Researcher: The target is a glyoxalase/bleomycin resistance protein/dioxygenase superfamily protein from Actinomycetota.

Target sequence: MLKDLRAHATLPATDLARARAFYRDKLGLEPEEETPGGLRYGCNGSTFVVYPGRNAGSGLHTQMGWTVDDIGAEVAGLKARGVEFESYPQMPDFDSGTNIFSPGYMRAAWFRDSEGNMLGLVQFHP

Starting minibinder sequence: SNDESLFAHLPLLIKIYLILSAIRAKGLGEDETINKYIREARRLGMGEYANYDFIRKVYRIRARNSDAGRVIVKVNELL

This is the structural model for those sequences.
């Protein structure tokens, strides 16, 4: 039954080596496995795969993200590693200094990986 | 109340809000604003979100709410 199986997300990469370097240098992640089908990453029991493909998503939706306990600290840490967060300075409730958007009862921030995939951090109930 | 949907949609919702806000700043009427949004959305690859009835609802939510976060949450409920 599917409920007893592991699911995982998949993200396209035009240049898999460039993607591996981004995840290592900017996000502090190394793959658990490399196959002809891509790079598999594990994060606290969850997994995702970065696979060779020609196109990132449209960037209109969050493709994958991490739920965080302290988004201010996590954003600061990733910026220190060289991550450039999306900026929406014209949006109310957007803090241009931190790149955190606070609509209602969540706080969130976004960045693209080297391949253009839209990734995010979210803190629910801050 | 649909926090996961909101997180997933937020990049889209921000684009919709900002495009519509820029067009509304020109002082056009409702129909002209909506039609200009539709053309701009199609140009930007957002054709799925260029439906006239959908954007008319977004326009009216935007007009009735000064809080961008509130607008974002309400528009998310339409998706």

All structures and binding effects here are computed predictions, not measurements.

What does p.Ala68Pro do in the binder's helix 4?

Modeller: It leaves predicted binding about the same, so the starting design stays as the template. Ala68 rests against the target's Pro92, whereas proline finds no lasting partner. Elsewhere, binder Pro11 gains contact with target Leu60, while binder Ile14, Leu18 and Met46 lose some packing. The alanine's contact appears dispensable.

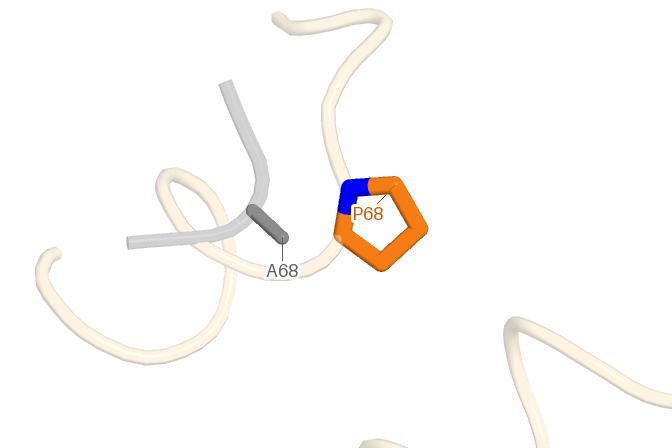
The p.Ala68Pro site with the old binder laid onto the new pose, old side chain gray and new orange; target residues, blue in other close-ups, are too distant to be drawn. Each close-up shows one of several predicted models, with close polar atoms joined by dashes; the text goes by what most predictions agree on, which may be fewer bonds.

Researcher: What about p.Leu18Ile in helix 1?

Modeller: This variant is a better predicted binder and becomes the template. Leu18 lies against the target's Gln90 and Met91, and isoleucine keeps both while adding Tyr88. Branching closer to the backbone may fit the same hydrophobic bulk more snugly beside that ring. Binder Leu6 and Val73 also pick up target Tyr105, so the benefit may not be purely local.

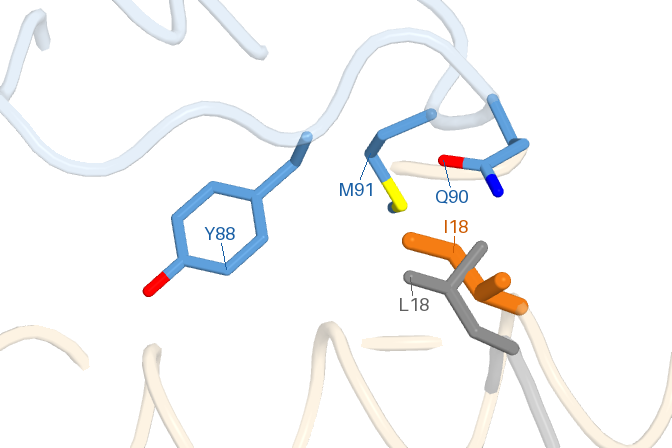
The p.Leu18Ile site with target Tyr88, Gln90 and Met91.

Researcher: How does p.Asp3Arg/p.Ala68Met fare, changing helices 1 and 4 together?

Modeller: It ranks far lower, and neither mutation is kept. In the template, Asp3 meets the target's Tyr105 and Phe124, and Ala68 meets its Pro92. The variant cannot be placed reliably on the target. Both replacements are longer, and arginine also reverses a charge, but their effects cannot be separated.

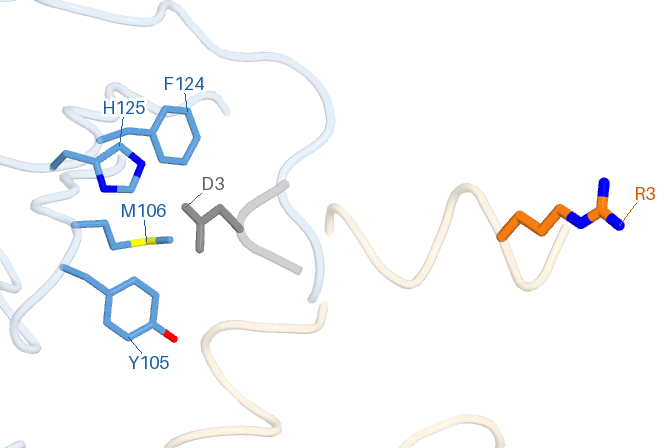
The p.Asp3Arg mutation laid onto the template's pose, with target Tyr105, Met106, Phe124 and His125.

Researcher: And p.Asp3Leu/p.Leu12Ile, both in helix 1?

Modeller: The pair is predicted to impair binding, so the template stands. Leu3 touches target Tyr105 and Phe124, as aspartate does, and Ile12 retains the packing and backbone hydrogen bond with target Leu60. The losses lie farther along the helix: Ile14 leaves the target's Trp110, and Ile18 leaves its Tyr88 and Met91. The helix may sit differently, though this variant alone cannot say which mutation is responsible.

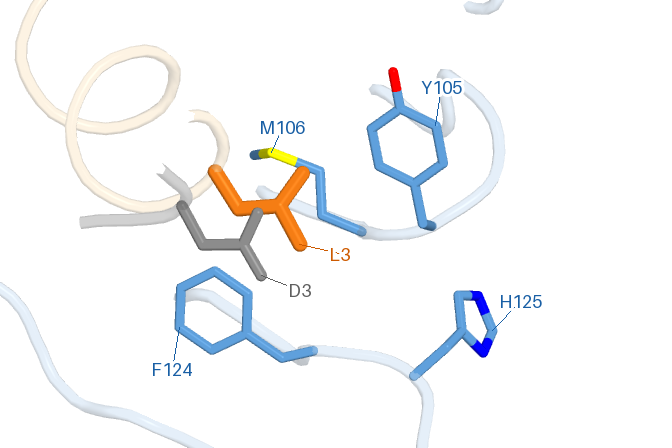
The p.Asp3Leu site with target Tyr105, Met106, Phe124 and His125.

Researcher: What happens with p.Pro11Gln in helix 1?

Modeller: It is expected to hurt greatly and is not carried forward. Pro11 nestles among the target's Leu60, His61 and Trp110, while the glutamine variant has no dependable bound arrangement. A flexible polar side chain may be a poor substitute for a compact ring that both packs against aromatic groups and restrains the backbone.

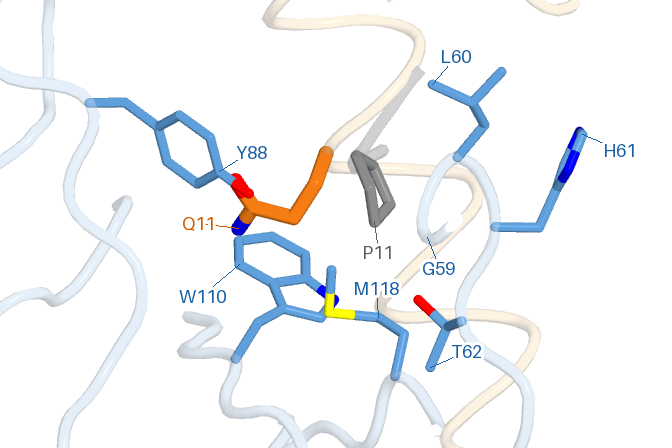
The p.Pro11Gln mutation laid onto the template's pose, with target residues including Leu60, His61 and Trp110.

Researcher: Back in helix 4, what does p.Ala68Glu do?

Modeller: It gives a poorer predicted binder, so alanine stays. Glutamate gives up target Pro92 without finding a steady replacement, and binder His9, Ile14 and Ile18 lose target His61, Trp110 and Tyr88, respectively. Proline at position 68 also loses Pro92 at no evident cost, so charge is a likelier explanation. The neighbouring binder Asp67 lies near target Asp93 in the starting design, and another acid could add repulsion.

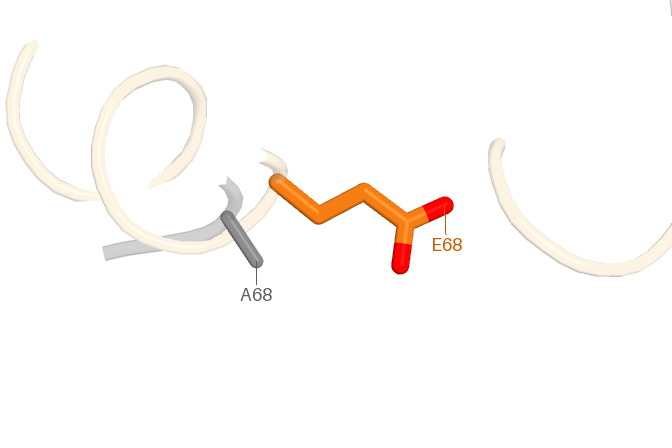
The p.Ala68Glu site with the old binder laid onto the new pose and no target residue near enough to draw.

Researcher: How about p.Tyr17Ile in helix 1?

Modeller: That is predicted to destabilize the complex severely, and the template keeps tyrosine. Tyr17 covers the target's Met91 and Pro92, but with isoleucine the binder's position becomes uncertain. Aromatic rings often pair well with methionine and proline, and a shorter, branched side chain probably cannot supply the same broad face.

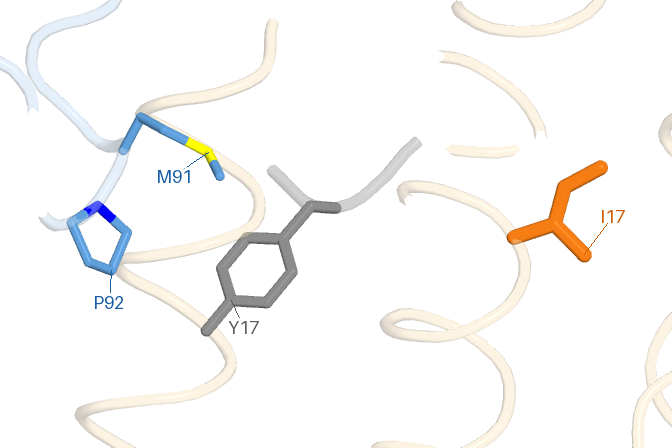
The p.Tyr17Ile mutation laid onto the template's pose, beside target Met91 and Pro92.

Researcher: What does p.Met46Ile do in the binder's loop?

Modeller: The variant ranks much lower and is set aside. Met46 reaches the target's Leu60, and no trustworthy placement emerges with isoleucine. Both are hydrophobic, so methionine's reach or flexibility may matter, perhaps for the loop's own shape. The Leu60 contact alone is an unlikely explanation, since p.Ala68Pro loses it and holds its rank.

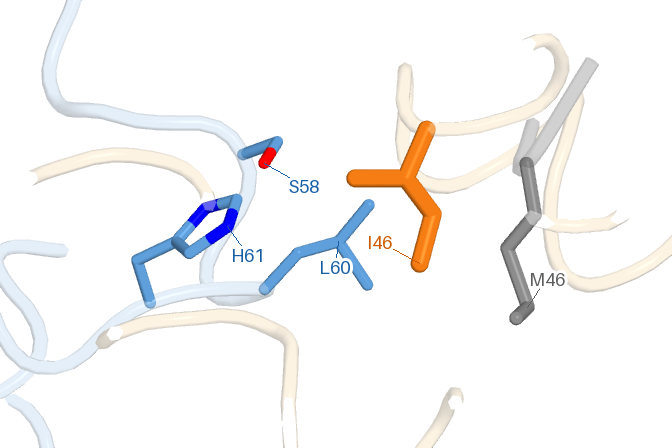
The p.Met46Ile mutation laid onto the template's pose, with target Ser58, Leu60 and His61.

Researcher: And p.Glu4Met/p.Val73Met, in helices 1 and 4?

Modeller: It ranks about level with the template, which is unchanged. Binder position 4 still touches target Phe124, and position 73 still touches target Tyr105. The methionines gain no new partners, which suggests that these sites accept the pair without rewarding it, although opposing effects could cancel.

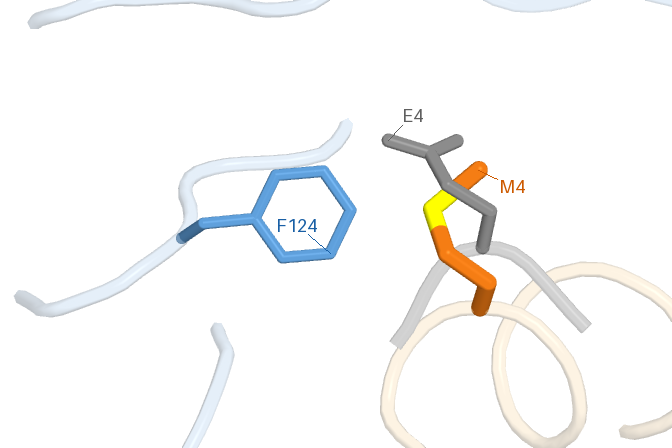
The p.Glu4Met site beside target Phe124.

Researcher: What is the effect of p.Leu6Phe in helix 1?

Modeller: It is expected to hurt, so leucine remains. Leu6 sits against the target's Tyr105 and Met106, whereas phenylalanine holds no consistent contact. Binder Tyr17 gains target Gln90, but binder His9, Ile14 and Ile18 part from target His61, Trp110 and Tyr88. The larger, rigid ring may fit poorly and disturb packing along the helix.

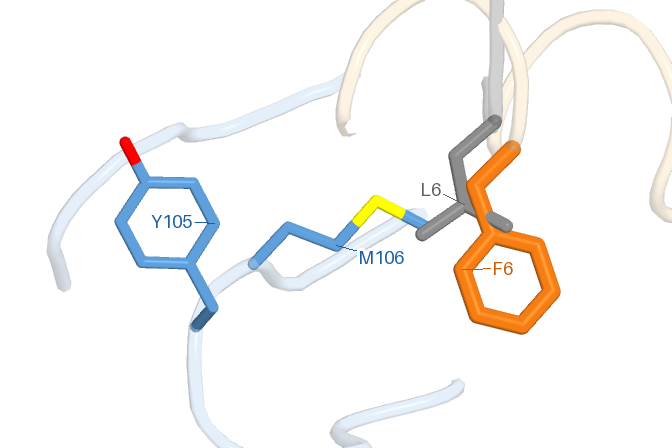
The p.Leu6Phe site with target Tyr105 and Met106.

Researcher: How does p.Pro11Ala compare with the template?

Modeller: It is a far poorer predicted binder, and proline is retained. Where Pro11 fits against target Leu60, His61 and Trp110, alanine leaves the binding arrangement unresolved. Alanine is small, nonpolar and favorable in helices, so those properties seem insufficient here. Together with the glutamine result, this points toward proline's particular shape or backbone restraint.

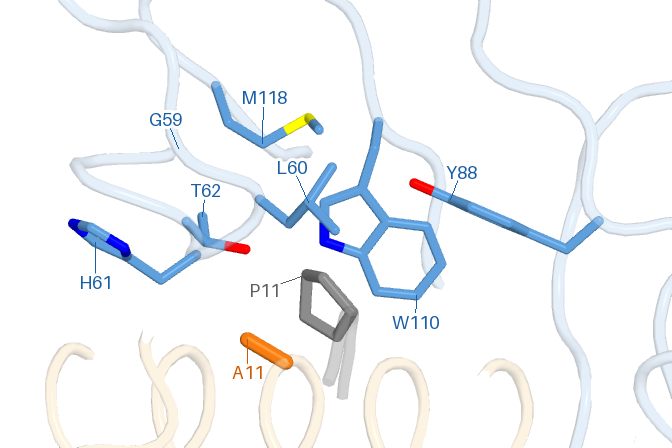
The p.Pro11Ala site with target residues including Leu60, His61 and Trp110.

Researcher: What about p.His9Ser/p.Ile72Ser, in helices 1 and 4?

Modeller: Together they are predicted to impair binding sharply, and both are dropped. In the template, His9 leans on target His61, and Ile72 on target Met91 and Phe101. The variant has no convincing docked position. Small polar serines would remove packing surface at both sites, but the damage cannot be assigned to either alone.

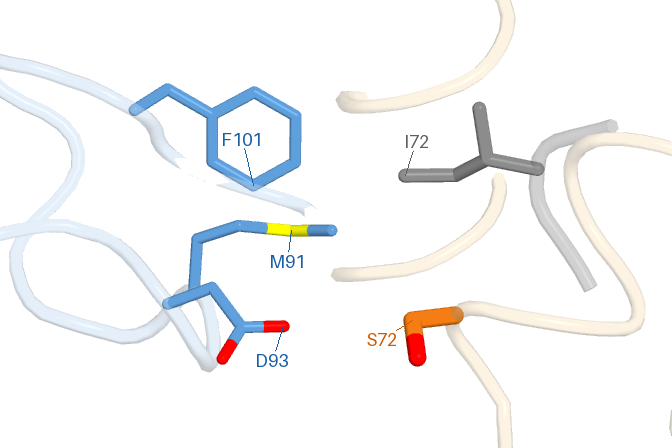
The p.Ile72Ser mutation laid onto the template's pose, with target Met91, Asp93 and Phe101.

Researcher: What does p.Asp3Leu/p.Leu12Val do in helix 1?

Modeller: This pair is predicted to improve binding, and both mutations join Ile18 in the template. Leu3 keeps the target's Tyr105 and Phe124 and adds Met106, a patch that plausibly suits a hydrophobic side chain better than an acid. Val12 preserves the packing and backbone hydrogen bond with target Leu60, although binder Lys15 loses its contact there.

The lower-ranking p.Asp3Leu/p.Leu12Ile differs only at position 12, so valine is favored over isoleucine alongside Leu3. Its smaller size may help the helix settle, but the contacts at position 12 do not explain the difference. Neither variant isolates what Leu3 contributes.

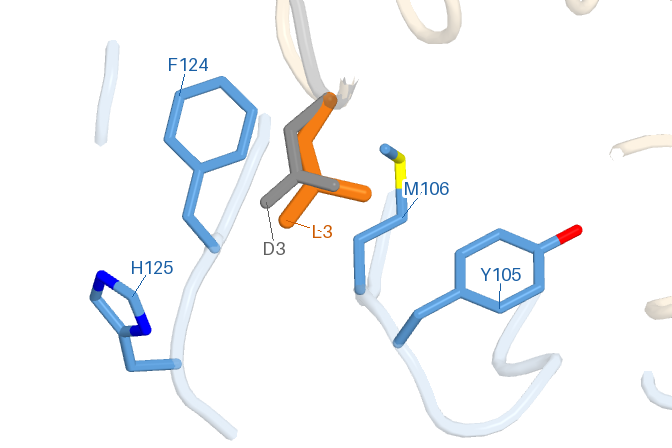
The p.Asp3Leu site with target Tyr105, Met106, Phe124 and His125.

Researcher: And p.Leu10Tyr, in the same helix?

Modeller: It ranks far below the template and is not kept. Leu10 contacts the target's Phe101, Met106 and Trp110. Tyrosine retains the aromatic partners but loses Met106, and binder Ile18 loses target Tyr88. A bulky ring with a hydroxyl may be awkward in this hydrophobic site, though such modest contact changes do not fully explain so large a drop.

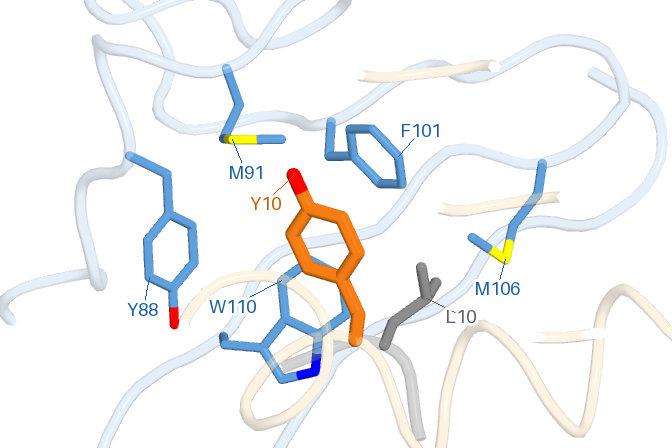
The p.Leu10Tyr site with target Tyr88, Met91, Phe101, Met106 and Trp110.

Researcher: How does the loop mutation p.Tyr49His fare?

Modeller: It is predicted to destabilize the complex greatly, so tyrosine stays. Tyr49 both presses against the target's His61 and hydrogen-bonds to it. With histidine, the binder has no well-defined place on the target. Histidine can also form hydrogen bonds, but it may be too short to reproduce what tyrosine's ring and hydroxyl do together.

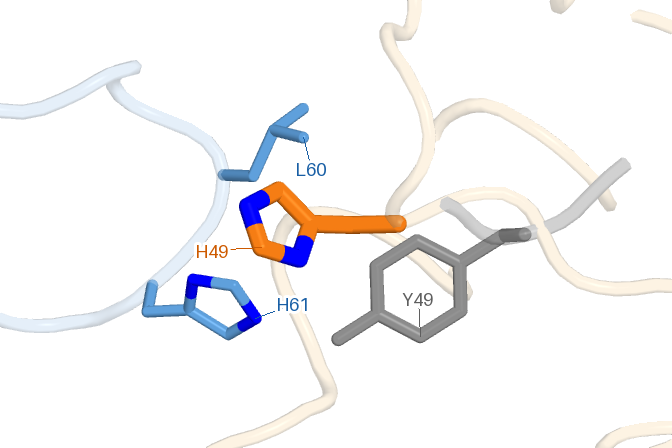
The p.Tyr49His mutation laid onto the template's pose, beside target Leu60 and His61.

Researcher: What happens with p.Ile72Leu in helix 4?

Modeller: It is expected to help and enters the template. Leucine meets the same target residues as isoleucine, Met91 and Phe101, while binder Pro11 regains contact with target Leu60. Moving the branch away from the backbone keeps the hydrophobic bulk and generally suits a helix better. That or a subtly improved fit may account for the gain, as the unchanged local partners do not.

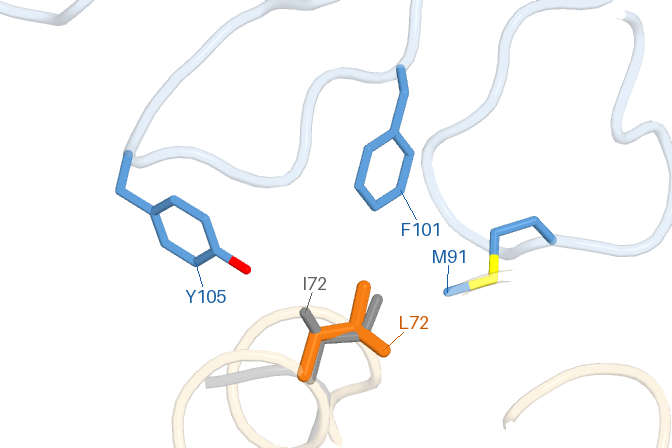
The p.Ile72Leu site with target Met91, Phe101 and Tyr105.

Researcher: What does p.Pro11His do in helix 1?

Modeller: The result is a much poorer predicted binder, and the template keeps proline. Histidine hydrogen-bonds to the target's Leu60 backbone and to Tyr88, and lies against its Tyr88, Trp110 and Met118. Proline's packing with target Leu60 and His61 is gone, however. The new hydrogen bonds may not repay the cost of taking polar groups out of water, and histidine, like glutamine and alanine, lacks proline's backbone-linked ring.

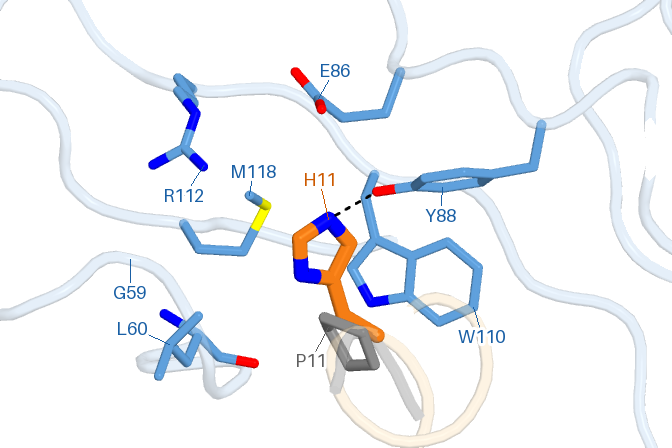
The p.Pro11His site with target residues including Leu60, Tyr88, Trp110 and Met118.

Researcher: Which design ranks highest overall?

Modeller: The one carrying p.Asp3Leu/p.Leu12Val/p.Leu18Ile/p.Ile72Leu. It is a far better predicted binder than the start, and its interface is modelled with confidence.

Final sequence: SNLESLFAHLPVLIKIYIILSAIRAKGLGEDETINKYIREARRLGMGEYANYDFIRKVYRIRARNSDAGRVLVKVNELL

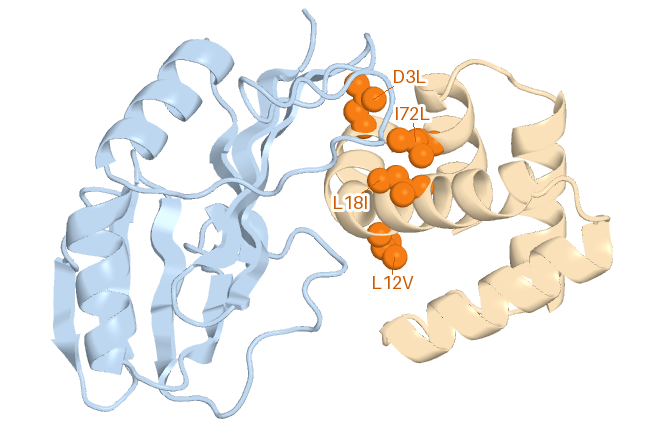
The whole final complex, with the target pale blue, the binder pale orange and side chains that differ from the start as orange spheres.

Researcher: What does this target want from a binder?

Modeller: The predictions favor a closely fitted, largely hydrophobic face on helix 1. Binder Phe7 lies across the target's strands, including Ala108, Trp110 and Val122, although no variant tests it. Backbone hydrogen bonds link binder Phe7 and Ala8 to target Thr62, and binder Val12 to target Leu60. Binder Ile14 and Ile18 engage target Tyr88 and Met91, and several lower-ranking variants lose the contact between Ile18 and Tyr88.

Along that helix, the favored side chains are leucine at 6 and 10, proline at 11, tyrosine at 17, isoleucine at 18, and Leu3 paired with Val12. Support comes from the binder's flexible Met46 and hydrogen-bonding Tyr49 at the target's Leu60 and His61, and from binder Leu72 at its Met91 and Phe101. Binder positions 4 and 73 appear more tolerant.

The predictions argue against replacing the binder's Pro11, putting aromatic rings at 6 or 10, shortening the side chains at 17, 46 or 49, adding an acid at 68, or combining serines at 9 and 72 or Arg3 with Met68. They favor small adjustments of aliphatic shape that preserve packing along the whole helix.